# Designing a minibinder against Cmr5

The target was the CRISPR type III-B/RAMP module-associated protein Cmr5 from Moraxellaceae, and the binder was an 87-residue miniprotein.

Target sequence: MTQISVQKNTIQSRDQLRAKHALKAIEDLKSQNADSAKVKSAVSGLPAMIHMNGLGHAFAFFMSDVKNFPERQKIVNIVFDWLSHEAKVLDKAGLTALSAITQTDLQTYQIAQQEAQAYLLWLKKFARALLTDDKGE

Starting binder sequence: HNFSPPLRQSIEYLRDDMEDFAEDNGNDDLLEQLQEASDDDAVDVFEEVVEWAKENIDDLPEEAHDLVPVSGKVFAQIRAQYDRETA

Predicted complex (target, then binder):
């Protein structure tokens, strides 16, 4: 849903922008007929993994077997797009998610990790709400 | 019990992960236990979830097979911290 107003010079909160980006990302996955169960599994486990093991380790784990679990790569790319293009906490145009994470300093890395967690709250909620309602496939 | 903020946050993240896991794999009993457990009781319920997942691994979808060991390691870290704070 377009938040608040479509046409006004209205300032939106960072959290509204997270929700807007996450909603579009889930709608795009739905239109691509992504495997709903695998998307939900990926987004559900990621926050705990980031919290306990760090953003870099979590992304690396998800990217370790993209042949079998391409949905994990899609989720990493969605989160990285938020972090780099919209939130601009990992402003590494032209880099992969892993390259951007490994090249940033500690303060930026910690901010990116916190931002990813805030974003993933919305991504998970929309995945579970919208992919279930469409009978997921 | 008055757990440290880092432990409370860790418990919350793992609870959310395990609720989704229990829901997606049809374990309504463990889902209810996760939802109702206080932070004091939650770690015991997490152990039950890990044990259930390991015992039933062949019935879980392929994407869960490498996530169960990861969640088990996350649980072990939380259990260790819980034990330190309640000793």
């Amino acid at each position: 849903m377009t938040q608040i107003s479509v046409q006004k010079n209205t300032i939106q909160s960072r959290d509204q922008l997270r929700a807007k980006h996450a909603l579009k990302a889930i709608e795009d996955l739905k239109s691509q007929n992504a495997d709903s169960a695998k998307v939900k599994s990926a987004v559900s486990g990621l926050p705990a993994m980031i919290h306990m093991n760090g953003l870099g380790h979590a992304f690396a784990f998800f990217m370790s077997d993209v042949k079998n679990f391409p949905e994990r790569q899609k989720i990493v790319n969605i989160v990285f797009d938020w972090l780099s293009h919209e939130a601009k906490v990992l402003d590494k145009a032209g880099l992969t998610a892993l390259s951007a994470i490994t090249q940033t300093d500690l303060q930026t890395y910690q901010i990116a990790q916190q931002e990813a967690q805030a974003y993933l709250l919305w991504l998970k909620k929309f995945a579970r709400a919208l992919l279930t309602d469409d009978k997921g496939e | 019990h008055n757990f440290s903020p880092p432990l409370r946050q860790s418990i919350e993240y793992l609870r959310d992960d395990m609720e989704d896991f229990a829901e997606d794999n049809g374990n309504d009993d463990l889902l209810e236990q996760l939802q109702e457990a206080s932070d004091d009781d939650a770690v015991d319920v997490f152990e039950e979830v890990v044990e259930w997942a390991k015992e039933n691994i062949d019935d879980l979808p392929e994407e869960a097979h490498d996530l169960v060991p990861v969640s088990g390691k996350v649980f072990a870290q939380i259990r260790a911290q819980y034990d330190r704070e309640t000793a």

The site on the target was mostly helical. It included a largely nonpolar patch (Pro47, Ala48, Met49, Met52 and Phe61), polar residues such as Ser41, Ser44, His51 and Gln117, the basic residues Lys38, Arg72, Lys124 and Arg128, and Phe69 in a loop. The binder met this surface with its helices 1 and 4.

All structures and outcomes here were computed, with no experiment behind them. Each candidate made two substitutions in the running best, initially the starting binder, and was compared with it.

## 1. Positions 20 and 70

The first candidate had phenylalanine in place of both Asp20 and Val70. Asp20 had hydrogen-bonded to the target's Ser44 and formed salt bridges with Lys124 and Arg128, while Val70 had rested against the target's Met49 and Phe61.

Under these substitutions, predicted affinity fell sharply. Phe70 kept the valine's partners. Phe20 lay against the target's Lys40, Val43, Ser44, Lys124 and Arg128, but a ring cannot replace a carboxylate's polar bonds, and binder Asp24 also lost its salt bridge to Arg128. Lost charge pairing was a likely cause.

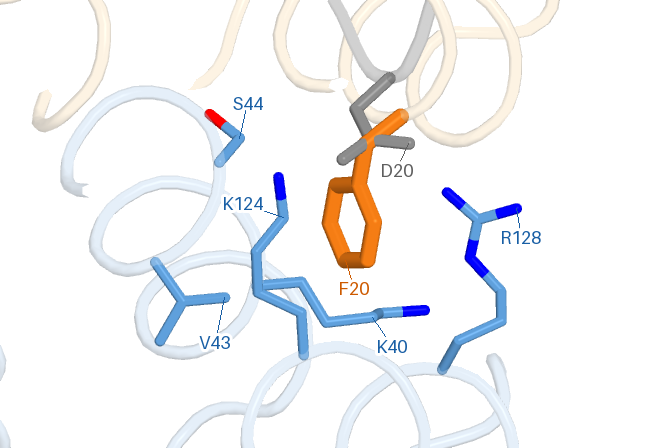
Phenylalanine in place of Asp20 near the target's Ser44, Lys124 and Arg128, with the old side chain gray, the new one orange and target residues blue. The close-ups each come from a single predicted structure, whose polar contacts are dashed; the discussion ignores those that don't recur across predictions.

## 2. Positions 20 and 35

Phenylalanine in place of Asp20 was next paired with lysine in place of Gln35, a helix 2 residue with no steady target contact.

The computed verdict was strongly destabilizing for binding, and the binder could not be placed reliably. Since Gln35 lay outside the interface, removal of the Asp20 salt bridges was the likelier cause.

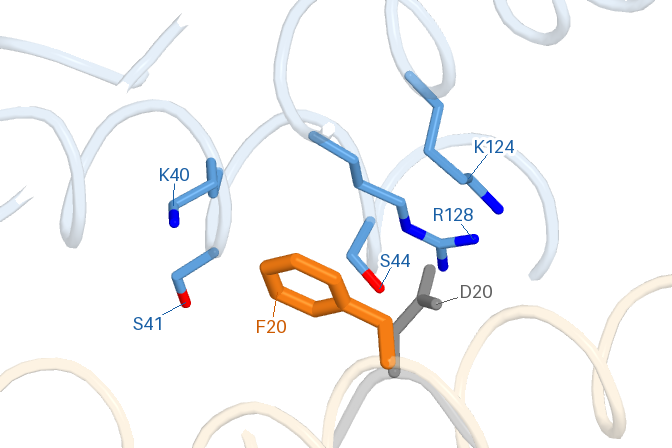
Phenylalanine in place of Asp20, with the target's Ser44, Lys124 and Arg128.

## 3. Positions 13 and 78

This candidate carried glutamine in place of Tyr13 and aspartate in place of Ile78. The tyrosine had spanned the target's Pro47, Ala48, His51 and Gln117, and the isoleucine had touched its Met52.

The predicted effect on binding was strongly negative, and no dependable arrangement emerged. Both substitutions put polar groups against largely nonpolar surface, so either might have been costly.

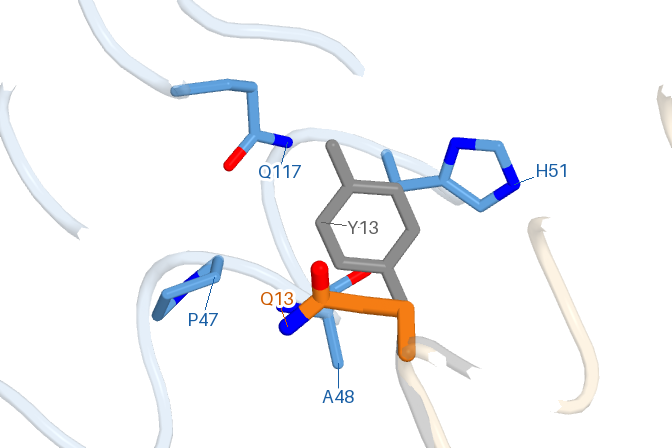
Glutamine in place of Tyr13, overlaid on the earlier pose beside the target's Pro47, Ala48, His51 and Gln117.

## 4. Positions 10 and 16

Leucine was put in place of both Ser10, which had hydrogen-bonded to the target's His51, and Asp16, which had only grazed its Lys124.

The result was a large loss of predicted affinity, with the binder's position uncertain. Leucine could supply neither the serine's hydrogen bond nor a negative charge near the lysine, which may explain the loss.

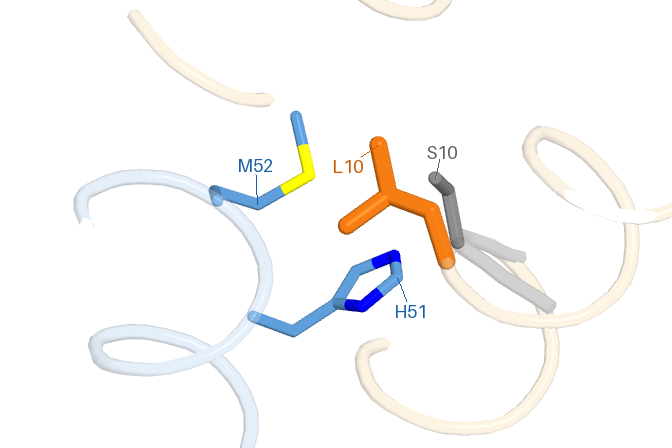
Leucine in place of Ser10, overlaid on the earlier pose beside the target's His51 and Met52.

## 5. Positions 62 and 63

This candidate had isoleucine in place of Glu62 and valine in place of Glu63. Both glutamates had leaned on the target's Phe69. Glu63 had also touched its Lys38 and made a backbone hydrogen bond with its Arg72.

With these substitutions, modelled affinity dropped steeply, and no reliable complex was found. Acidic side chains probably suited the basic surroundings of Phe69 better than branched nonpolar ones, which also favor helices less.

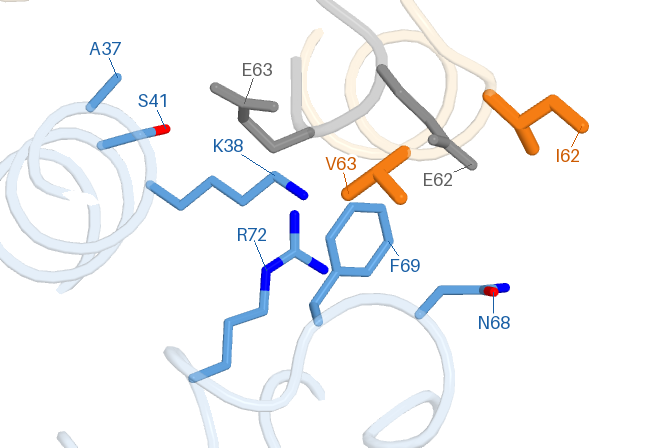
Isoleucine in place of Glu62 and valine in place of Glu63, overlaid on the earlier pose near the target's Lys38, Phe69 and Arg72.

## 6. Positions 24 and 63

Asparagine went in place of Asp24, and glutamine in place of Glu63. Asp24 had formed a salt bridge with the target's Arg128, and Glu63 had sat by its Lys38, Phe69 and Arg72.

The pair was predicted to be strongly destabilizing for binding and left the placement unresolved. Amides preserve the approximate shape of these acids while removing their charge, so charge probably mattered at one or both positions.

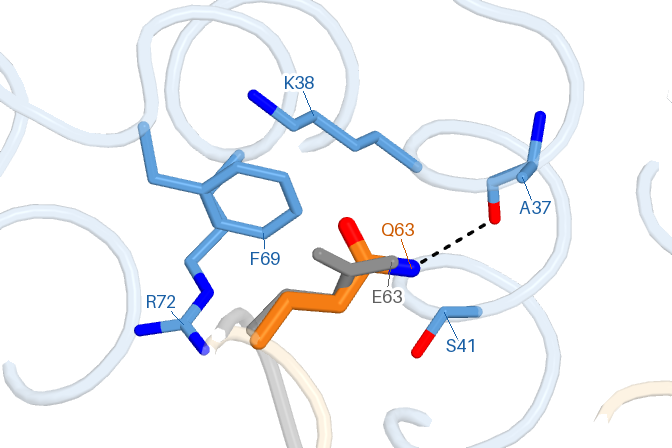
Glutamine in place of Glu63, with the target's Lys38, Phe69 and Arg72.

## 7. Positions 17 and 70

This candidate combined alanine in place of Asp17 with phenylalanine in place of Val70. Asp17 had brushed the target's Ser44, Gly45 and Ala48, and Val70 had contacted its Met49 and Phe61.

The predicted effect on binding was positive, and the candidate became the running best, carrying both substitutions forward. Ala17 lightly touched the target's Ser44 and Ala48, while Phe70 rested on Met49. Removing an unpaired charge may have helped, as may a larger nonpolar group beside the methionine. The result also pointed to Phe20 as the main liability in the first candidate.

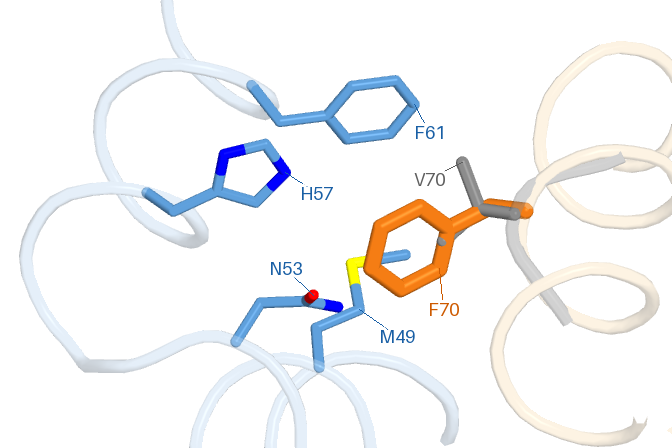
Phenylalanine in place of Val70, with the target's Met49, Asn53, His57 and Phe61.

## 8. Positions 20 and 25

The new running best received phenylalanine in place of Asp20 and glutamine in place of Asn25. Asp20 had still bonded to the target's Ser44, Lys124 and Arg128, whereas Asn25 had no steady partner.

Predicted affinity suffered a large loss, and the model settled on no clear placement. The second substitution was conservative and outside the interface, again implicating position 20.

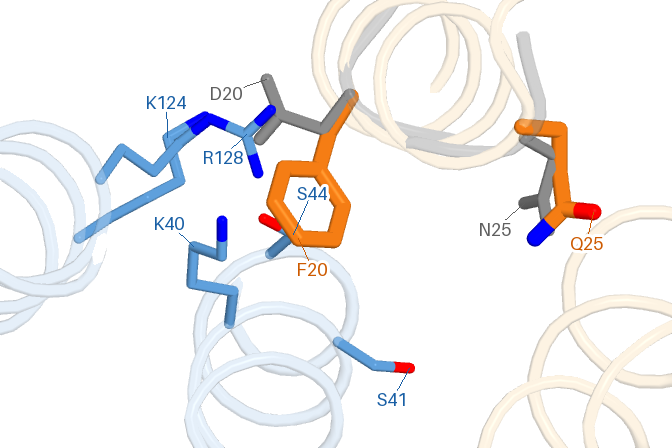
Phenylalanine in place of Asp20 and glutamine in place of Asn25, overlaid on the earlier pose with the target's Ser44, Lys124 and Arg128.

## 9. Positions 10 and 20

This candidate had threonine in place of Ser10, the partner of the target's His51, and alanine in place of Asp20, the partner of its Ser44, Lys124 and Arg128.

Under this pair, expected affinity went down markedly, and the binding geometry was uncertain. Small and large replacements for Asp20 had now fared alike, suggesting that the missing carboxylate mattered more than size. Threonine kept a hydroxyl, although its extra methyl might also have interfered.

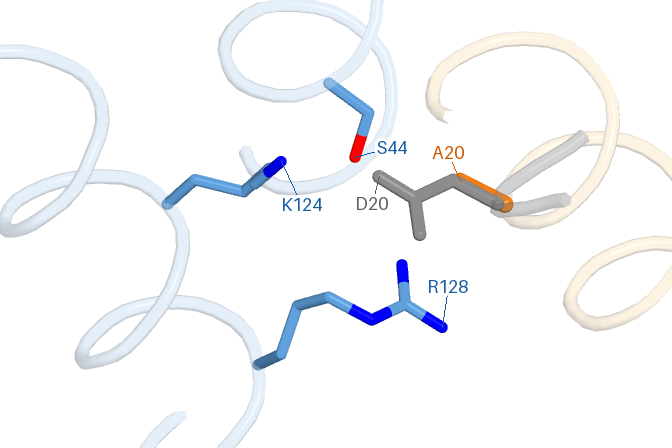
Alanine in place of Asp20, with the target's Ser44, Lys124 and Arg128.

## 10. Positions 17 and 64

Leucine was introduced in place of Ala17, and asparagine in place of Ala64. Ala17 had just reached the target's Ser44 and Ala48, and Ala64 had made no steady contact.

The computed verdict was stabilizing for binding, and both substitutions joined the running best. Leu17 packed against the target's Ser44 and Ala48, and Asn64 hydrogen-bonded to its Ser41. Binder Glu63 gained a backbone hydrogen bond with Ser41, and Phe70 reached the target's Met52 as Ile78 lost contact with it. Fuller packing and the new polar bonds could both have contributed.

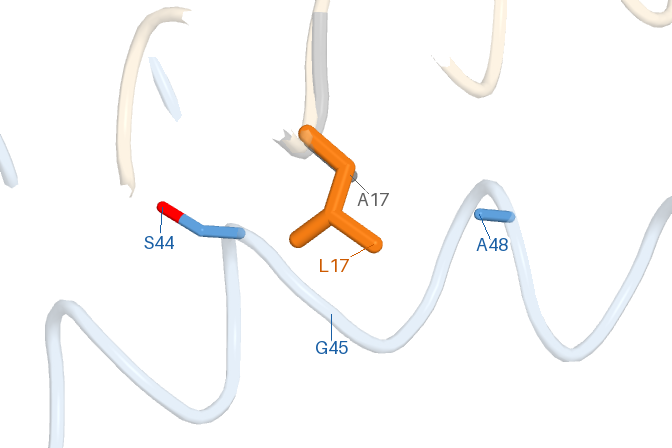
Leucine in place of Ala17, with the target's Ser44, Gly45 and Ala48.

## 11. Positions 16 and 24

This candidate carried asparagine in place of Asp16 and serine in place of Asp24. The former aspartate had skimmed the target's Lys124, and the latter had paired with its Arg128.

The modelled effect on binding was strongly negative. Asn16 packed against Lys124, and binder Tyr13 gained a hydrogen bond to the target's Gln117. However, Ser24 had no steady partner, and binder Gln9 and Asp20 lost packing against the target's His51 and Arg128, respectively. Removing two charges from this basic region probably outweighed the gains.

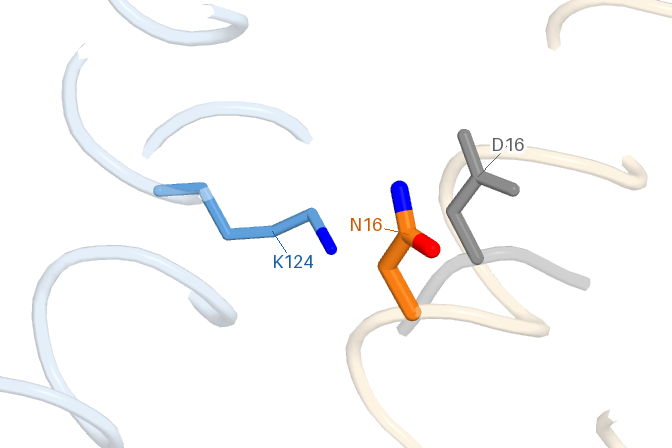
Asparagine in place of Asp16, with the target's Lys124.

## 12. Positions 13 and 70

Methionine went in place of Tyr13, and arginine in place of Phe70. Tyr13 had covered the target's Pro47, Ala48, His51 and Gln117, and Phe70 its Ala48, Met49 and Met52.

A large loss of affinity was predicted. Met13 retained only Pro47 and His51, and Arg70 made no steady contact. Both rings had left the target's Ala48, and a charged side chain was presumably a poor match for the two methionines.

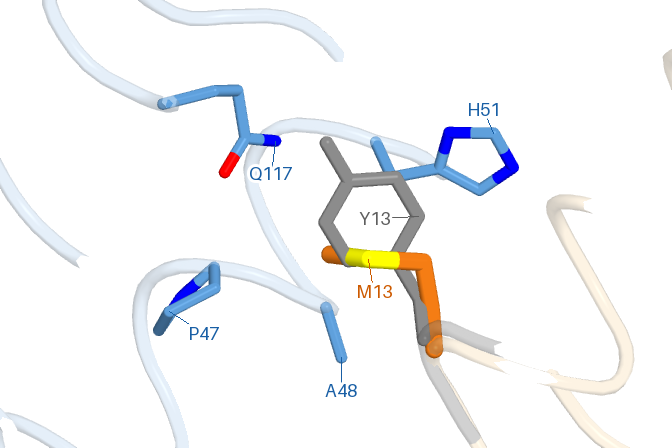
Methionine in place of Tyr13, with the target's Pro47, Ala48, His51 and Gln117.

## 13. Positions 13 and 24

This candidate had asparagine in place of Tyr13 and tyrosine in place of Asp24. The old residues had contacted, respectively, the target's surface around Pro47 and His51 and its Arg128.

With these changes, computed affinity fell sharply. The binder shifted, leaving Asn13 on the target's Ala48 alone and Tyr24 against its Ala37. Binder Asp16 gained a salt bridge with the target's Lys124, but Asp20 lost its bonds to Ser44 and Lys124. Altering two anchors apparently displaced helix 1.

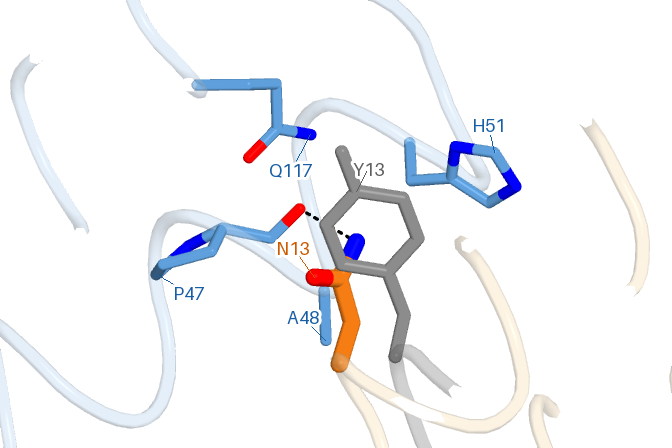
Asparagine in place of Tyr13, with the target's Pro47, Ala48, His51 and Gln117.

## 14. Positions 13 and 23

Leucine in place of Tyr13 was combined with tyrosine in place of Glu23. Tyr13 had stretched from the target's Pro47 to Gln117, and Glu23 had formed a salt bridge with its Arg128.

The prediction was strongly destabilizing for binding. Leu13 kept the target's Pro47, Ala48 and His51 but missed Gln117, while Tyr23 lay against Lys135. Binder Phe70 also lost the target's Met52. Shorter reach at 13 and lost charge at 23 were both plausible causes.

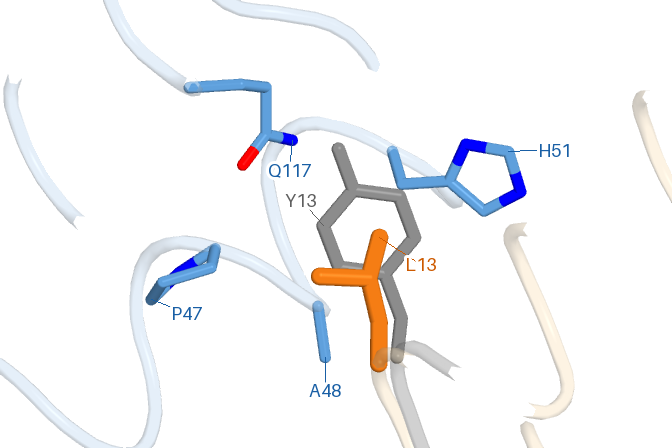
Leucine in place of Tyr13, with the target's Pro47, Ala48, His51 and Gln117.

## 15. Positions 9 and 67

This candidate had serine in place of Gln9 and asparagine in place of Leu67. Gln9 had rested on the target's His51, and Leu67 now only grazed its Ser41, Gly45 and Met49.

The predicted effect on binding was negative. Ser9 scarcely reached His51. Asn67 hydrogen-bonded to both the side chain and backbone of Ser41, but binder Glu63 lost its backbone hydrogen bond with the target's Arg72. The new bonds may not have repaid those losses or the cost of shedding water from an amide.

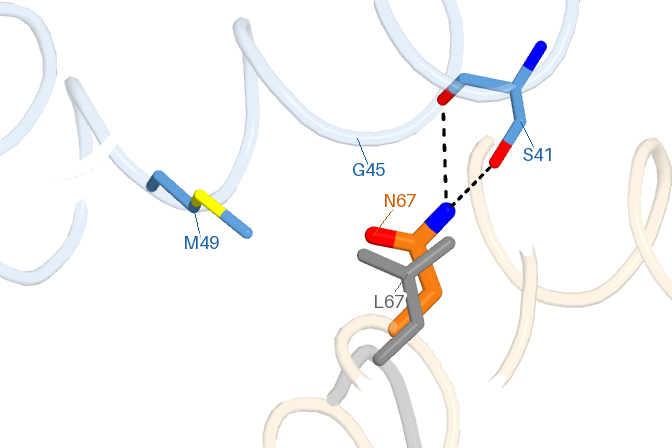
Asparagine in place of Leu67, with the target's Ser41, Gly45 and Met49.

## 16. Positions 13 and 24

Isoleucine went in place of Tyr13, and alanine in place of Asp24. The tyrosine had touched the target's Pro47, Ala48, His51 and Gln117, and the aspartate had paired with its Arg128.

The outcome was a large loss in predicted affinity. Ile13 missed Gln117, and Ala24 had no steady contact. Binder Asp20 lost its bonds to the target's Ser44 and Lys124, although Asp16 picked up the lysine. The acidic residues of helix 1 seemed to work as a network, with a disturbance spreading to neighbors.

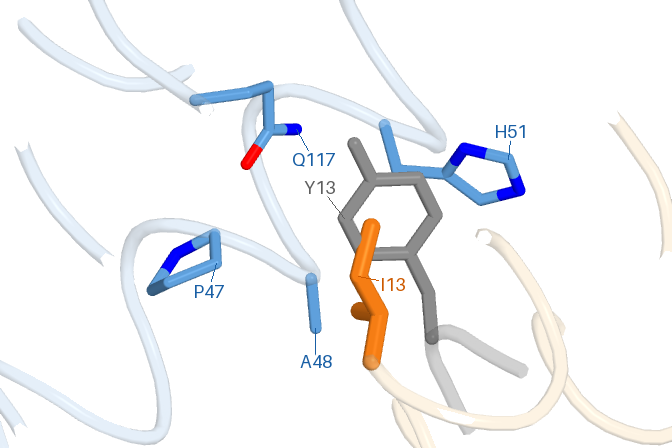
Isoleucine in place of Tyr13, with the target's Pro47, Ala48, His51 and Gln117.

## 17. Positions 17 and 23

This candidate had aspartate in place of Leu17 and tyrosine in place of Glu23. Leu17 had packed against the target's Ser44 and Ala48, and Glu23 had paired with its Arg128.

Under these substitutions, modelled affinity went down steeply. Asp17 only brushed the target's Ser44 and Gly45, and Tyr23 hardly met Arg128. Binder Glu63 and Phe70 also lost the target's Ser41 and Ala48, respectively. Giving up both nonpolar packing and a salt bridge probably accounted for the decline.

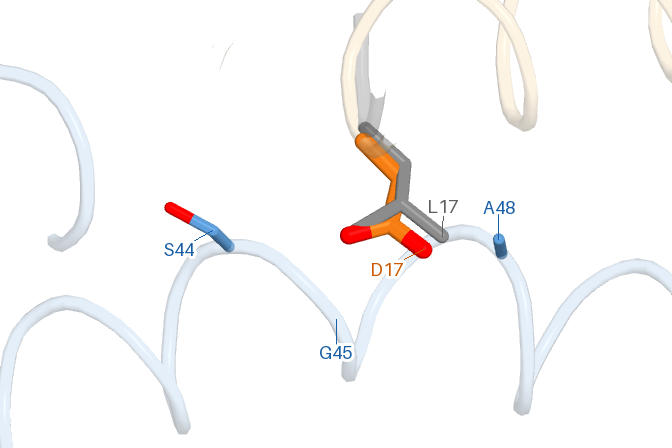
Aspartate in place of Leu17, with the target's Ser44, Gly45 and Ala48.

## 18. Positions 13 and 17

Glutamine was put in place of Tyr13, and phenylalanine in place of Leu17. Both old residues had touched the target's Ala48, with Tyr13 also on Pro47, His51 and Gln117, and Leu17 on Ser44.

The computed verdict was strongly destabilizing for binding. Gln13 kept only His51, and Phe17 lay on Ser44 and Gly45, so neither covered Ala48. Binder Glu63 and Asn64 lost their hydrogen bonds to the target's Ser41. A ring at 17 apparently could not compensate for removing the one at 13.

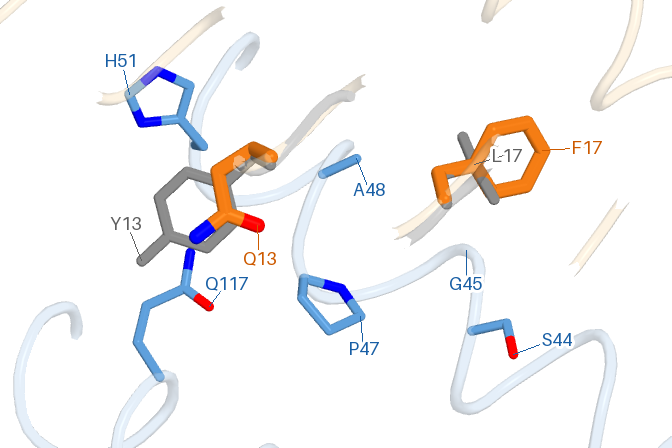
Glutamine in place of Tyr13 and phenylalanine in place of Leu17, with the target's Ser44, Gly45, Pro47, Ala48, His51 and Gln117.

## The final design

Candidate 10 was the best overall, with leucine in place of Asp17, asparagine in place of Ala64 and phenylalanine in place of Val70. It was predicted to bind far better than the starting design, with a confidently modelled interface.

Final binder sequence: HNFSPPLRQSIEYLRDLMEDFAEDNGNDDLLEQLQEASDDDAVDVFEEVVEWAKENIDDLPEENHDLVPFSGKVFAQIRAQYDRETA

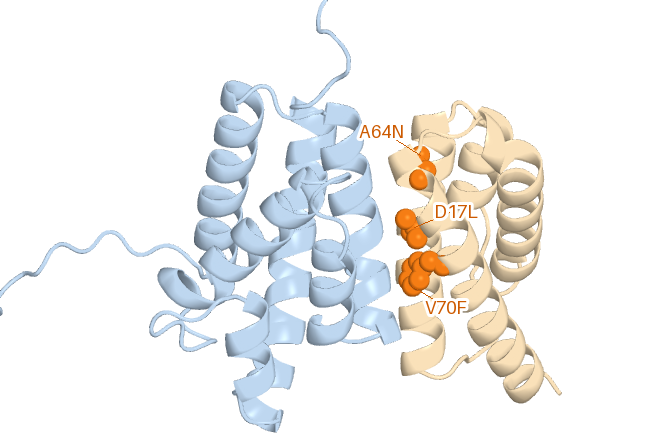
The whole final complex, with the target pale blue, the binder pale orange and side chains differing from the start as orange spheres.

## What the predictions favored

Because substitutions came in pairs, preferences at single positions remained inferences. On binder helix 1, the predictions favored Asp20, Glu23 and Asp24 facing the target's Arg128, with Asp20 also bonding to Ser44 and Lys124. They favored tyrosine at 13, whose reach from the target's Pro47 to Gln117 no modelled replacement matched, and leucine at 17 over its Ser44 and Ala48. Binder Gln9 and Ser10 supplied packing and a hydrogen bond at the target's His51.

On helix 4, the favored design placed phenylalanine at 70 against the target's Ala48, Met49 and Met52, and asparagine at 64 to bond with its Ser41. It retained Glu62 and Glu63 near the target's Lys38 and Phe69. Binder Asp66, paired with the target's Arg72, and Val74 and Gln77, against its Met52, completed the interface but were never varied.

The changes to avoid were neutralizing the interface acids, shrinking Tyr13 and placing charge against the nonpolar patch. Predicted binding improved when the salt bridges were kept and lightly engaged positions gained nonpolar packing or a hydrogen bond without costing those anchors.